# Mutating a nanobody against procollagen-lysine,2-oxoglutarate 5-dioxygenase 3

Target enzyme sequence: MGRAWHCCQGLSAHCAQDSRLAGGYENVPTVDIHMKQVGYEDQWLQLLRTYVGPMTEKLFPGYHTKTRAVMNFVVRYRPDEQPSLRPHHDSSTFTLNVALNHKGLDYEGGGCRFLRYDCVVSAPRKGWGLLHPGRLTHYHEGLPTTRGTRYIMVSFVDP

Starting nanobody (VHH): QVQLQESGGGLVQAGGSLRLSCAASGSIDLIIAMGWYRQAPGKQRELVAHSFLDRYPSYADSVKGRFTISRDNAKNTVYLQMNSLKPEDTAVYYCNALQLLETLRFRQYWGQGTQVTVSS

Computed backbone of the complex, before any changes:
Amino acid sequence: MGRAWHCCQGLSAHCAQDSRLAGGYENVPTVDIHMKQVGYEDQWLQLLRTYVGPMTEKLFPGYHTKTRAVMNFVVRYRPDEQPSLRPHHDSSTFTLNVALNHKGLDYEGGGCRFLRYDCVVSAPRKGWGLLHPGRLTHYHEGLPTTRGTRYIMVSFVDP
Amino acid sequence: QVQLQESGGGLVQAGGSLRLSCAASGSIDLIIAMGWYRQAPGKQRELVAHSFLDRYPSYADSVKGRFTISRDNAKNTVYLQMNSLKPEDTAVYYCNALQLLETLRFRQYWGQGTQVTVSS
Repeated sequence: MGRAWHCCQGLSAHCAQDSRLAGGYENVPTVDIHMKQVGYEDQWLQLLRTYVGPMTEKLFPGYHTKTRAVMNFVVRYRPDEQPSLRPHHDSSTFTLNVALNHKGLDYEGGGCRFLRYDCVVSAPRKGWGLLHPGRLTHYHEGLPTTRGTRYIMVSFVDP
Repeated sequence: QVQLQESGGGLVQAGGSLRLSCAASGSIDLIIAMGWYRQAPGKQRELVAHSFLDRYPSYADSVKGRFTISRDNAKNTVYLQMNSLKPEDTAVYYCNALQLLETLRFRQYWGQGTQVTVSS
């Protein structure tokens, strides 16, 4: 089994409710990306094979993934909408979150807390991503966006 | 709302090099991906190179090691450096961009194309 993400710092904030993808992003504006309709499926699959596949093999030895996106969507976080996401598991083998805009310029706050480890991963810079297992030990929450508008792209990656 | 203008195509001998440019103008906020496609006569348009968020280039197998995609964010311009050109690289090359709109929808844009001809 590969190593879980290690955290050095975390703020204690627990929410007992789980969320599902279709309902797990309640009141957070999201868009399911129909990659074929926008003509981006081949490009996205190529990216997953190029970057995510080798990364998961290296970080989580013994897992195999065909690097297929089960679901792709964009999430918009704002203080005057829904700034955060309740604790949940993802229905993915691996979840990729990629920052689409600039922390510190376009928004403040955000990030992800893994409750089992009490581990906070700060919202990364634009173009950086967070890759984590979706289930079992990686119960997590989306931390509040406190100012501005945060956009992330999320892919649920299949084994 | 986004206009793409390609330049840099032309005629070149096999083994030579060309550099394509694609300048984006208009409402260019949240362009999350830019790339190059090509279409040879009688063939389907195919992906050549693609850059997601100016950080994650990827390439078709047929051009790996010969072509390099790069971007100048100050100029909103993407480049395709094409080295060791072969006659099979002859095609019309199209620039493409994918934009996230504030309505949480995606929109694709295409340039008009620039001809690359590689003589044997």

The target site combined a helical face, including Tyr40, Gln46, Leu47 and Tyr51, with strands bearing Ile33, Val74, Arg76 and Tyr151. The nanobody's CDR2 lay mainly against the helical face, and CDR3 reached across the strands.

All structures and binding changes here were computed by a model that evaluates predicted interfaces, and none was measured. Numbering is sequential along each chain. Mutations always belong to the nanobody, and each variant was compared with the working design, the best one up to then.

## 1. Y56T, L100I, L104H

In CDR2, Tyr56 touched target Leu47 and Tyr51 and hydrogen-bonded to the Gly127 backbone. In CDR3, Leu100 met target Val74 and Tyr151, while Leu104 covered Pro29, Val31, Arg76 and Tyr151.

This variant was a poorer predicted binder. Thr56 lost target Gly127 and Ile100 lost Val74, which may have outweighed new hydrogen bonds from His104 to the target backbone.

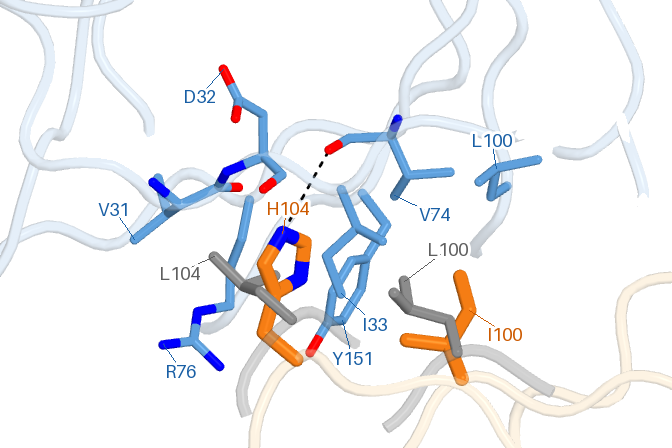
L104H and L100I near target Val31, Val74 and Tyr151, with old side chains gray, new ones orange and target residues blue. Here and below, any dashes link polar atoms that lie close in one sampled model; the text counts only contacts that most of the models share.

## 2. H50Y, Y56R, L100G

CDR2's His50 hydrogen-bonded to target Tyr40 and touched Gln43 and Leu47. It changed alongside Tyr56 and Leu100, the nanobody's contacts to Tyr51 and Val74.

The variant came out far behind in the prediction, with no reliable placement on the target. Glycine removes a side chain altogether, a plausible cost at position 100.

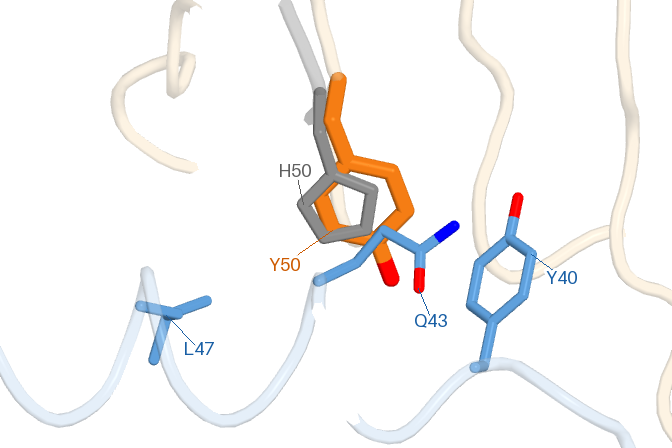
H50Y with target Tyr40, Gln43 and Leu47.

## 3. Y56H, L100Q, L104F

These mutations replaced the ring beside target Tyr51 and both leucines touching target Tyr151.

The result was a much poorer predicted binder whose position remained uncertain. Polar glutamine may have suited the nonpolar surface of target Val74 badly, though its effect was not isolated.

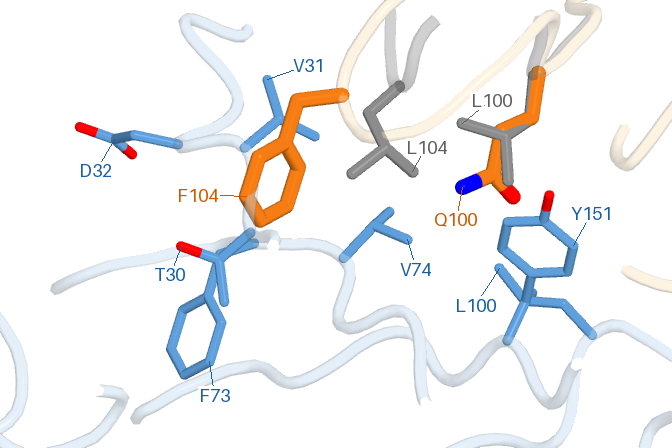
L104F and L100Q, overlaid on the earlier pose, near target Val31, Val74 and Tyr151.

## 4. R55V, Y56L, S58G

In CDR2, Arg55 hydrogen-bonded to the target's Lys126 backbone but sat near positively charged Arg125. Tyr56 bonded to the target's Gly127 backbone, and Ser58 to Gln46.

This variant came out ahead in the prediction and became the working design. All three bonds disappeared, but Leu56 retained target Leu47 and Tyr51, and the nanobody's His50 picked up a bond to Gln46. Relief of charge repulsion probably contributed.

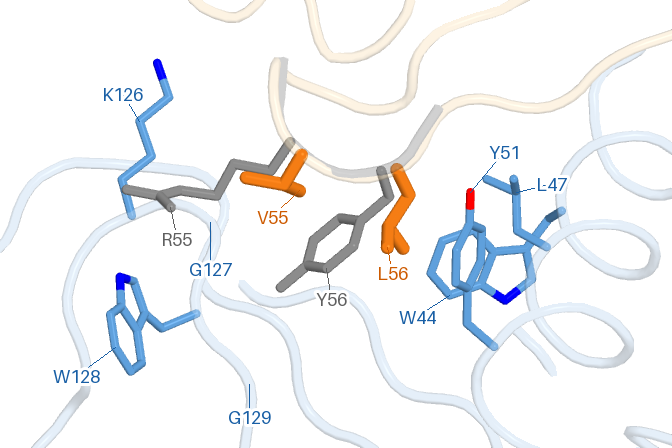
Y56L and R55V near target Leu47, Tyr51, Lys126 and Gly127.

## 5. A33I, V55G, F106L

CDR1's Ala33 touched target Tyr40, Val55 grazed Gly127, and CDR3's Phe106 lay against Ile33, Met35, Val38 and Val74.

The prediction put this variant behind. Ile33 of the nanobody kept its contact, but Gly55 had no lasting one and Leu106 missed target Val74. Smaller side chains may have left the interface underfilled.

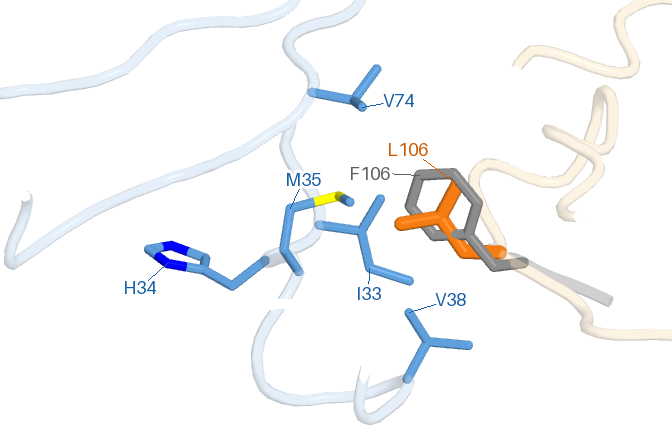
F106L among target Ile33, Met35, Val38 and Val74.

## 6. L56I, L100H, L104Y

The three leucines touched, respectively, target Leu47 and Tyr51, Val74 and Tyr151, and Val31 through Ile33 plus Arg76.

Replacing them gave a far poorer predicted binder that could not be placed confidently. Earlier branching at 56 and rigid rings in CDR3 might have fitted badly.

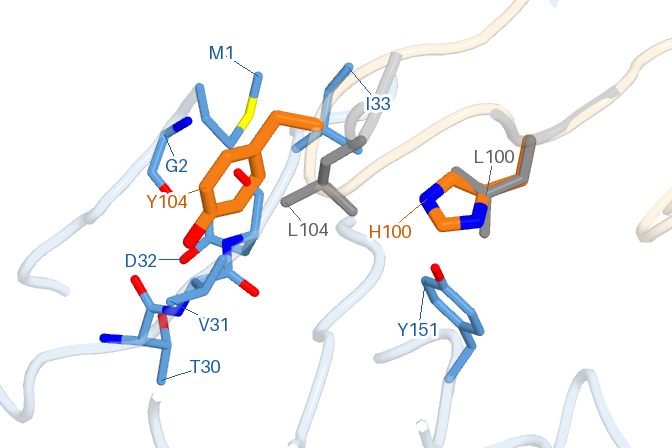
L104Y and L100H, overlaid on the earlier pose, near target Val31, Ile33 and Tyr151.

## 7. D29S, P57T, E102P

CDR1's Asp29 had no consistent contact. Pro57 in CDR2 and Glu102 in CDR3 hydrogen-bonded through their backbones to target Tyr51 and Arg76, respectively.

This was a better predicted binder, and all three mutations entered the working design. Both backbone bonds survived, Thr57 added another bond to target Tyr51, and Leu56 reached Trp44. Threonine's hydroxyl plausibly helped, and proline may have stiffened CDR3, but neither was tested alone.

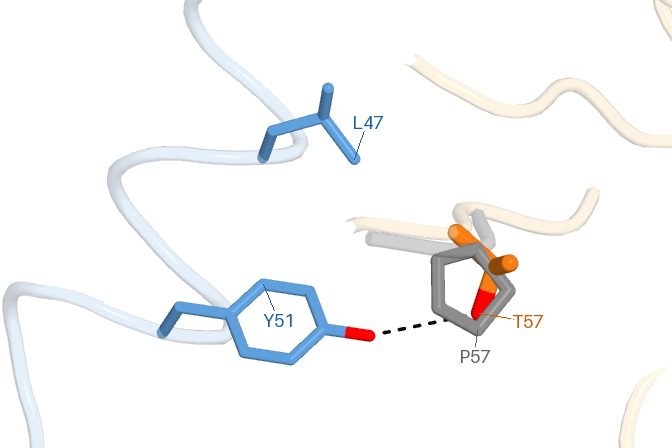
P57T beside target Leu47 and Tyr51.

## 8. H50Y, S51L, L104D

His50 hydrogen-bonded to target Tyr40 and Gln46, neighboring Ser51 made no regular contact, and Leu104 covered the target patch around Ile33.

The variant fell far behind in the prediction. Tyr50 traded both bonds for one to the target's Gln43 backbone. Asp104 formed a salt bridge with target Arg76, which apparently could not repay the lost bonds and nonpolar contact.

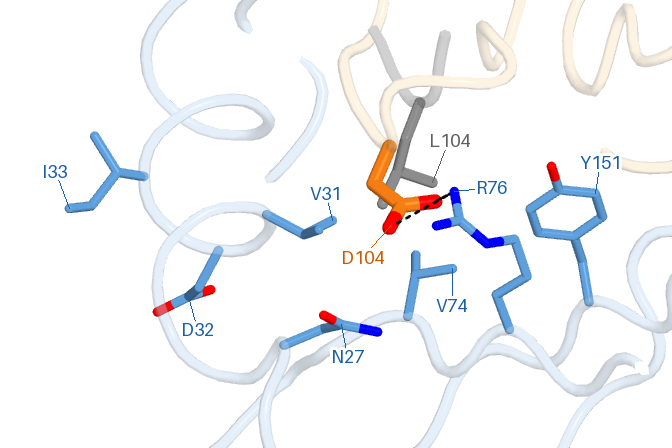
L104D near target Val31, Ile33, Arg76 and Tyr151.

## 9. I32L, T103D, F106L

CDR1's Ile32 touched target Leu100, CDR3's Thr103 skimmed Arg76, and Phe106 filled the patch including Val74.

A poorer predicted binder resulted. Leu32 kept its contact, and Asp103 made no salt bridge. Leu106 again lost target Val74, suggesting that the ring's reach mattered.

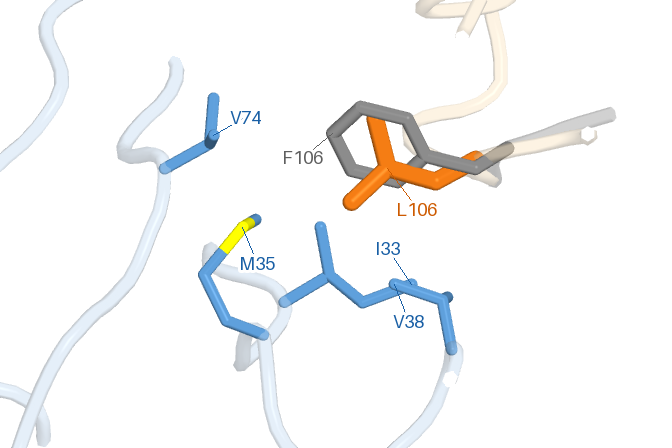
F106L with target Ile33, Met35, Val38 and Val74.

## 10. V55T, L56Y, G58S

Val55 rested against target Gly127, Leu56 against Trp44, Leu47 and Tyr51, and Gly58 lay lightly beside Gln46.

This variant came out well behind in the prediction. Tyr56 and Ser58 recovered their original hydrogen bonds, but position 56 lost target Trp44 and Leu47, while His50 and Thr57 each lost a bond. Close fit against the helix seemed more valuable than the restored bonds.

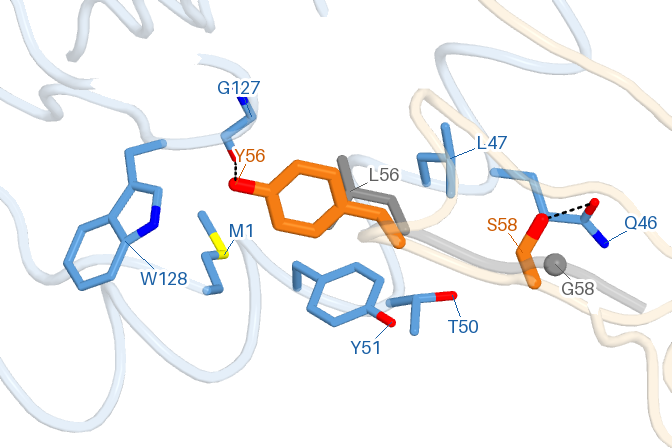
L56Y and G58S near target Gln46, Leu47, Tyr51 and Gly127.

## 11. L30N, I32L, A33I

These CDR1 residues touched target Tyr151, Leu100 and Tyr40, respectively.

The variant came out about level in the prediction and was not adopted. Asn30 lost its contact, Leu32 loosened, and the new Ile33 stayed against target Tyr40. These contacts appeared to be secondary.

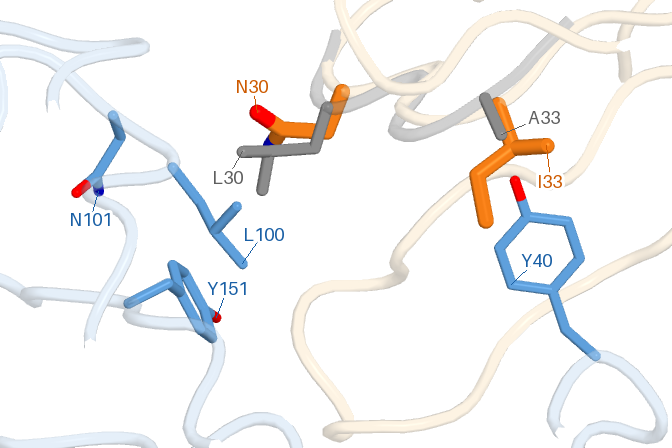
L30N and A33I near target Tyr40, Leu100 and Tyr151.

## 12. L53I, L98F, T103I

CDR2's Leu53 brushed target Leu100 and Gly127, CDR3's Leu98 met Val38 and Tyr40, and Thr103 was marginally in touch with Arg76.

Predicted binding was essentially unchanged, so the working design stayed. Ile53 settled closer and Phe98 added target Gly39, gains perhaps offset by lost CDR1 contacts.

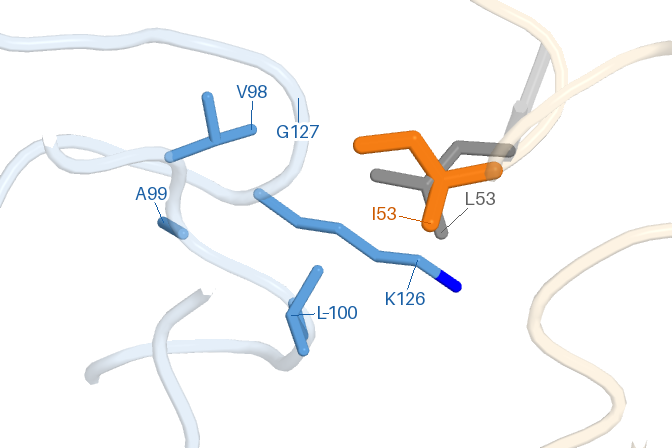
L53I near target Leu100, Lys126 and Gly127.

## 13. I32R, G58Y, T103Q

Ile32 contacted target Leu100, whereas Gly58 only grazed Gln46 and Leu47, and Thr103 grazed Arg76.

This was a much poorer predicted binder. Arg32 bonded to the target backbone but brought positive charge near Lys126. Tyr58 pressed against the helix, possibly crowding it, as the nanobody's His50 and Tyr59 both lost bonds to target Gln46.

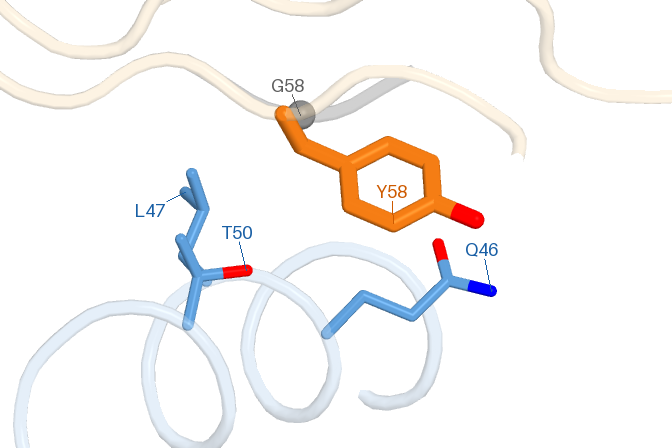
G58Y beside target Gln46, Leu47 and Thr50.

## 14. L56Q, Y59W, T103V

Leu56 nestled against target Trp44, Leu47 and Tyr51, Tyr59's backbone bonded to Gln46, and Thr103 sat at the edge of Arg76.

The prediction left this variant far behind. All three replacements made only glancing contact, and Trp59 lacked the backbone bond. Polar Gln56 probably matched the hydrophobic helix face poorly.

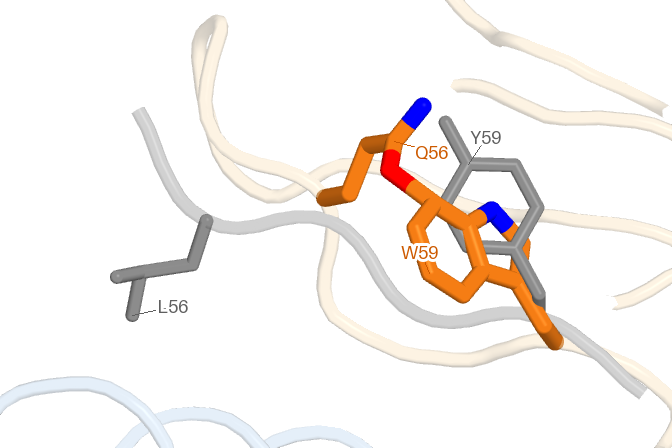
L56Q and Y59W, with the earlier nanobody overlaid on the new pose and no target residue close enough to draw.

## 15. L56I, T57N, L100H

Leu56 and Thr57 both engaged target Tyr51, while the nanobody's Leu100 bridged Val74 and Tyr151.

The variant was a far poorer predicted binder, without a dependable pose to explain why. It shared L56I and L100H with variant 6, casting suspicion on that pair.

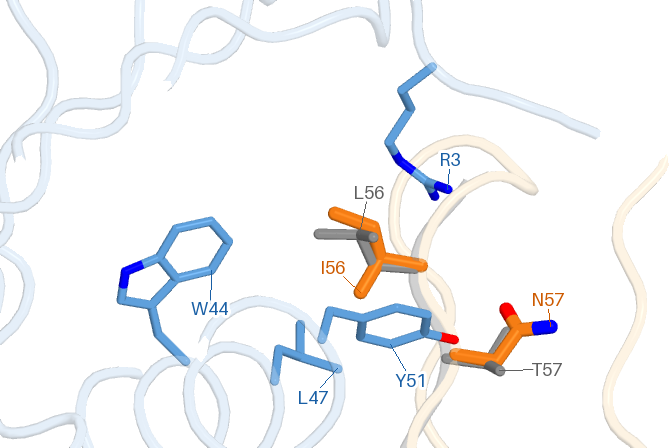
L56I and T57N, overlaid on the earlier pose, near target Trp44, Leu47 and Tyr51.

## 16. F52W, L56Q, L100V

CDR2's Phe52 sat among target Tyr40, Trp44, Leu47, Leu100 and Met153. Leu56 lay against the helix, and the nanobody's Leu100 against Val74 and Tyr151.

This variant also came out far behind in the prediction. Trp52 gained target Met35 but lost Leu100 and Met153, Gln56 scarcely reached Tyr51, and Val100 lost Tyr151. His50 lost both hydrogen bonds, suggesting that CDR2 had shifted.

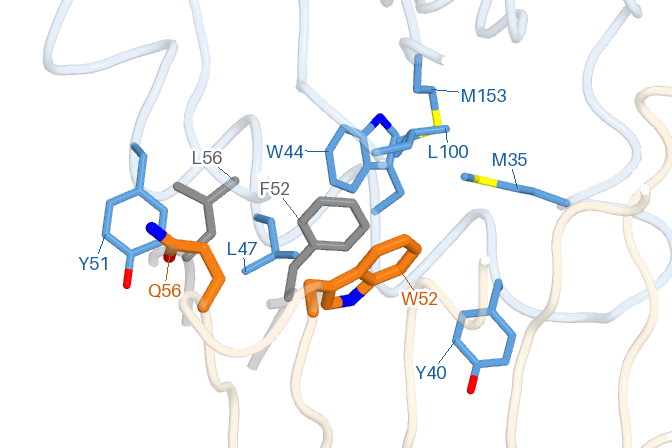
F52W and L56Q near target Tyr40, Trp44, Leu47 and Tyr51.

## The final design and what the target favors

Variant 7 was best overall, carrying D29S, R55V, Y56L, P57T, S58G and E102P. It was a far better predicted binder than the start, with a confidently modelled interface.

Final sequence: QVQLQESGGGLVQAGGSLRLSCAASGSISLIIAMGWYRQAPGKQRELVAHSFLDVLTGYADSVKGRFTISRDNAKNTVYLQMNSLKPEDTAVYYCNALQLLPTLRFRQYWGQGTQVTVSS

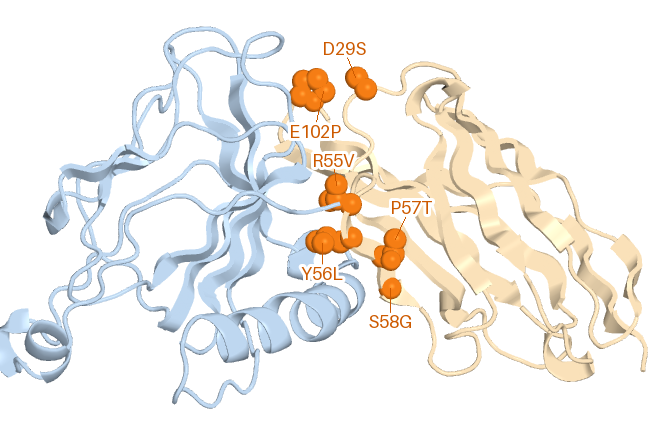
The final complex, with the target pale blue, the nanobody pale orange and mutated side chains as orange spheres.

Because mutations came in groups, individual preferences remain inferences. Against the target's helical face, the predictions favored nonpolar Phe52 and Leu56, with His50 hydrogen-bonding to Tyr40 and Gln46, and Thr57 to Tyr51. They also favored neutral Val55 and compact Gly58. Across the target's strands, they favored leucines at nanobody positions 100 and 104 and an aromatic ring at 106 long enough to reach Val74.

CDR1 and positions 53 and 98 tolerated some changes. The predictions argued against positive charge near target Arg125 and Lys126, bulk at nanobody position 58, and giving up hydrophobic fit for an extra hydrogen bond or salt bridge.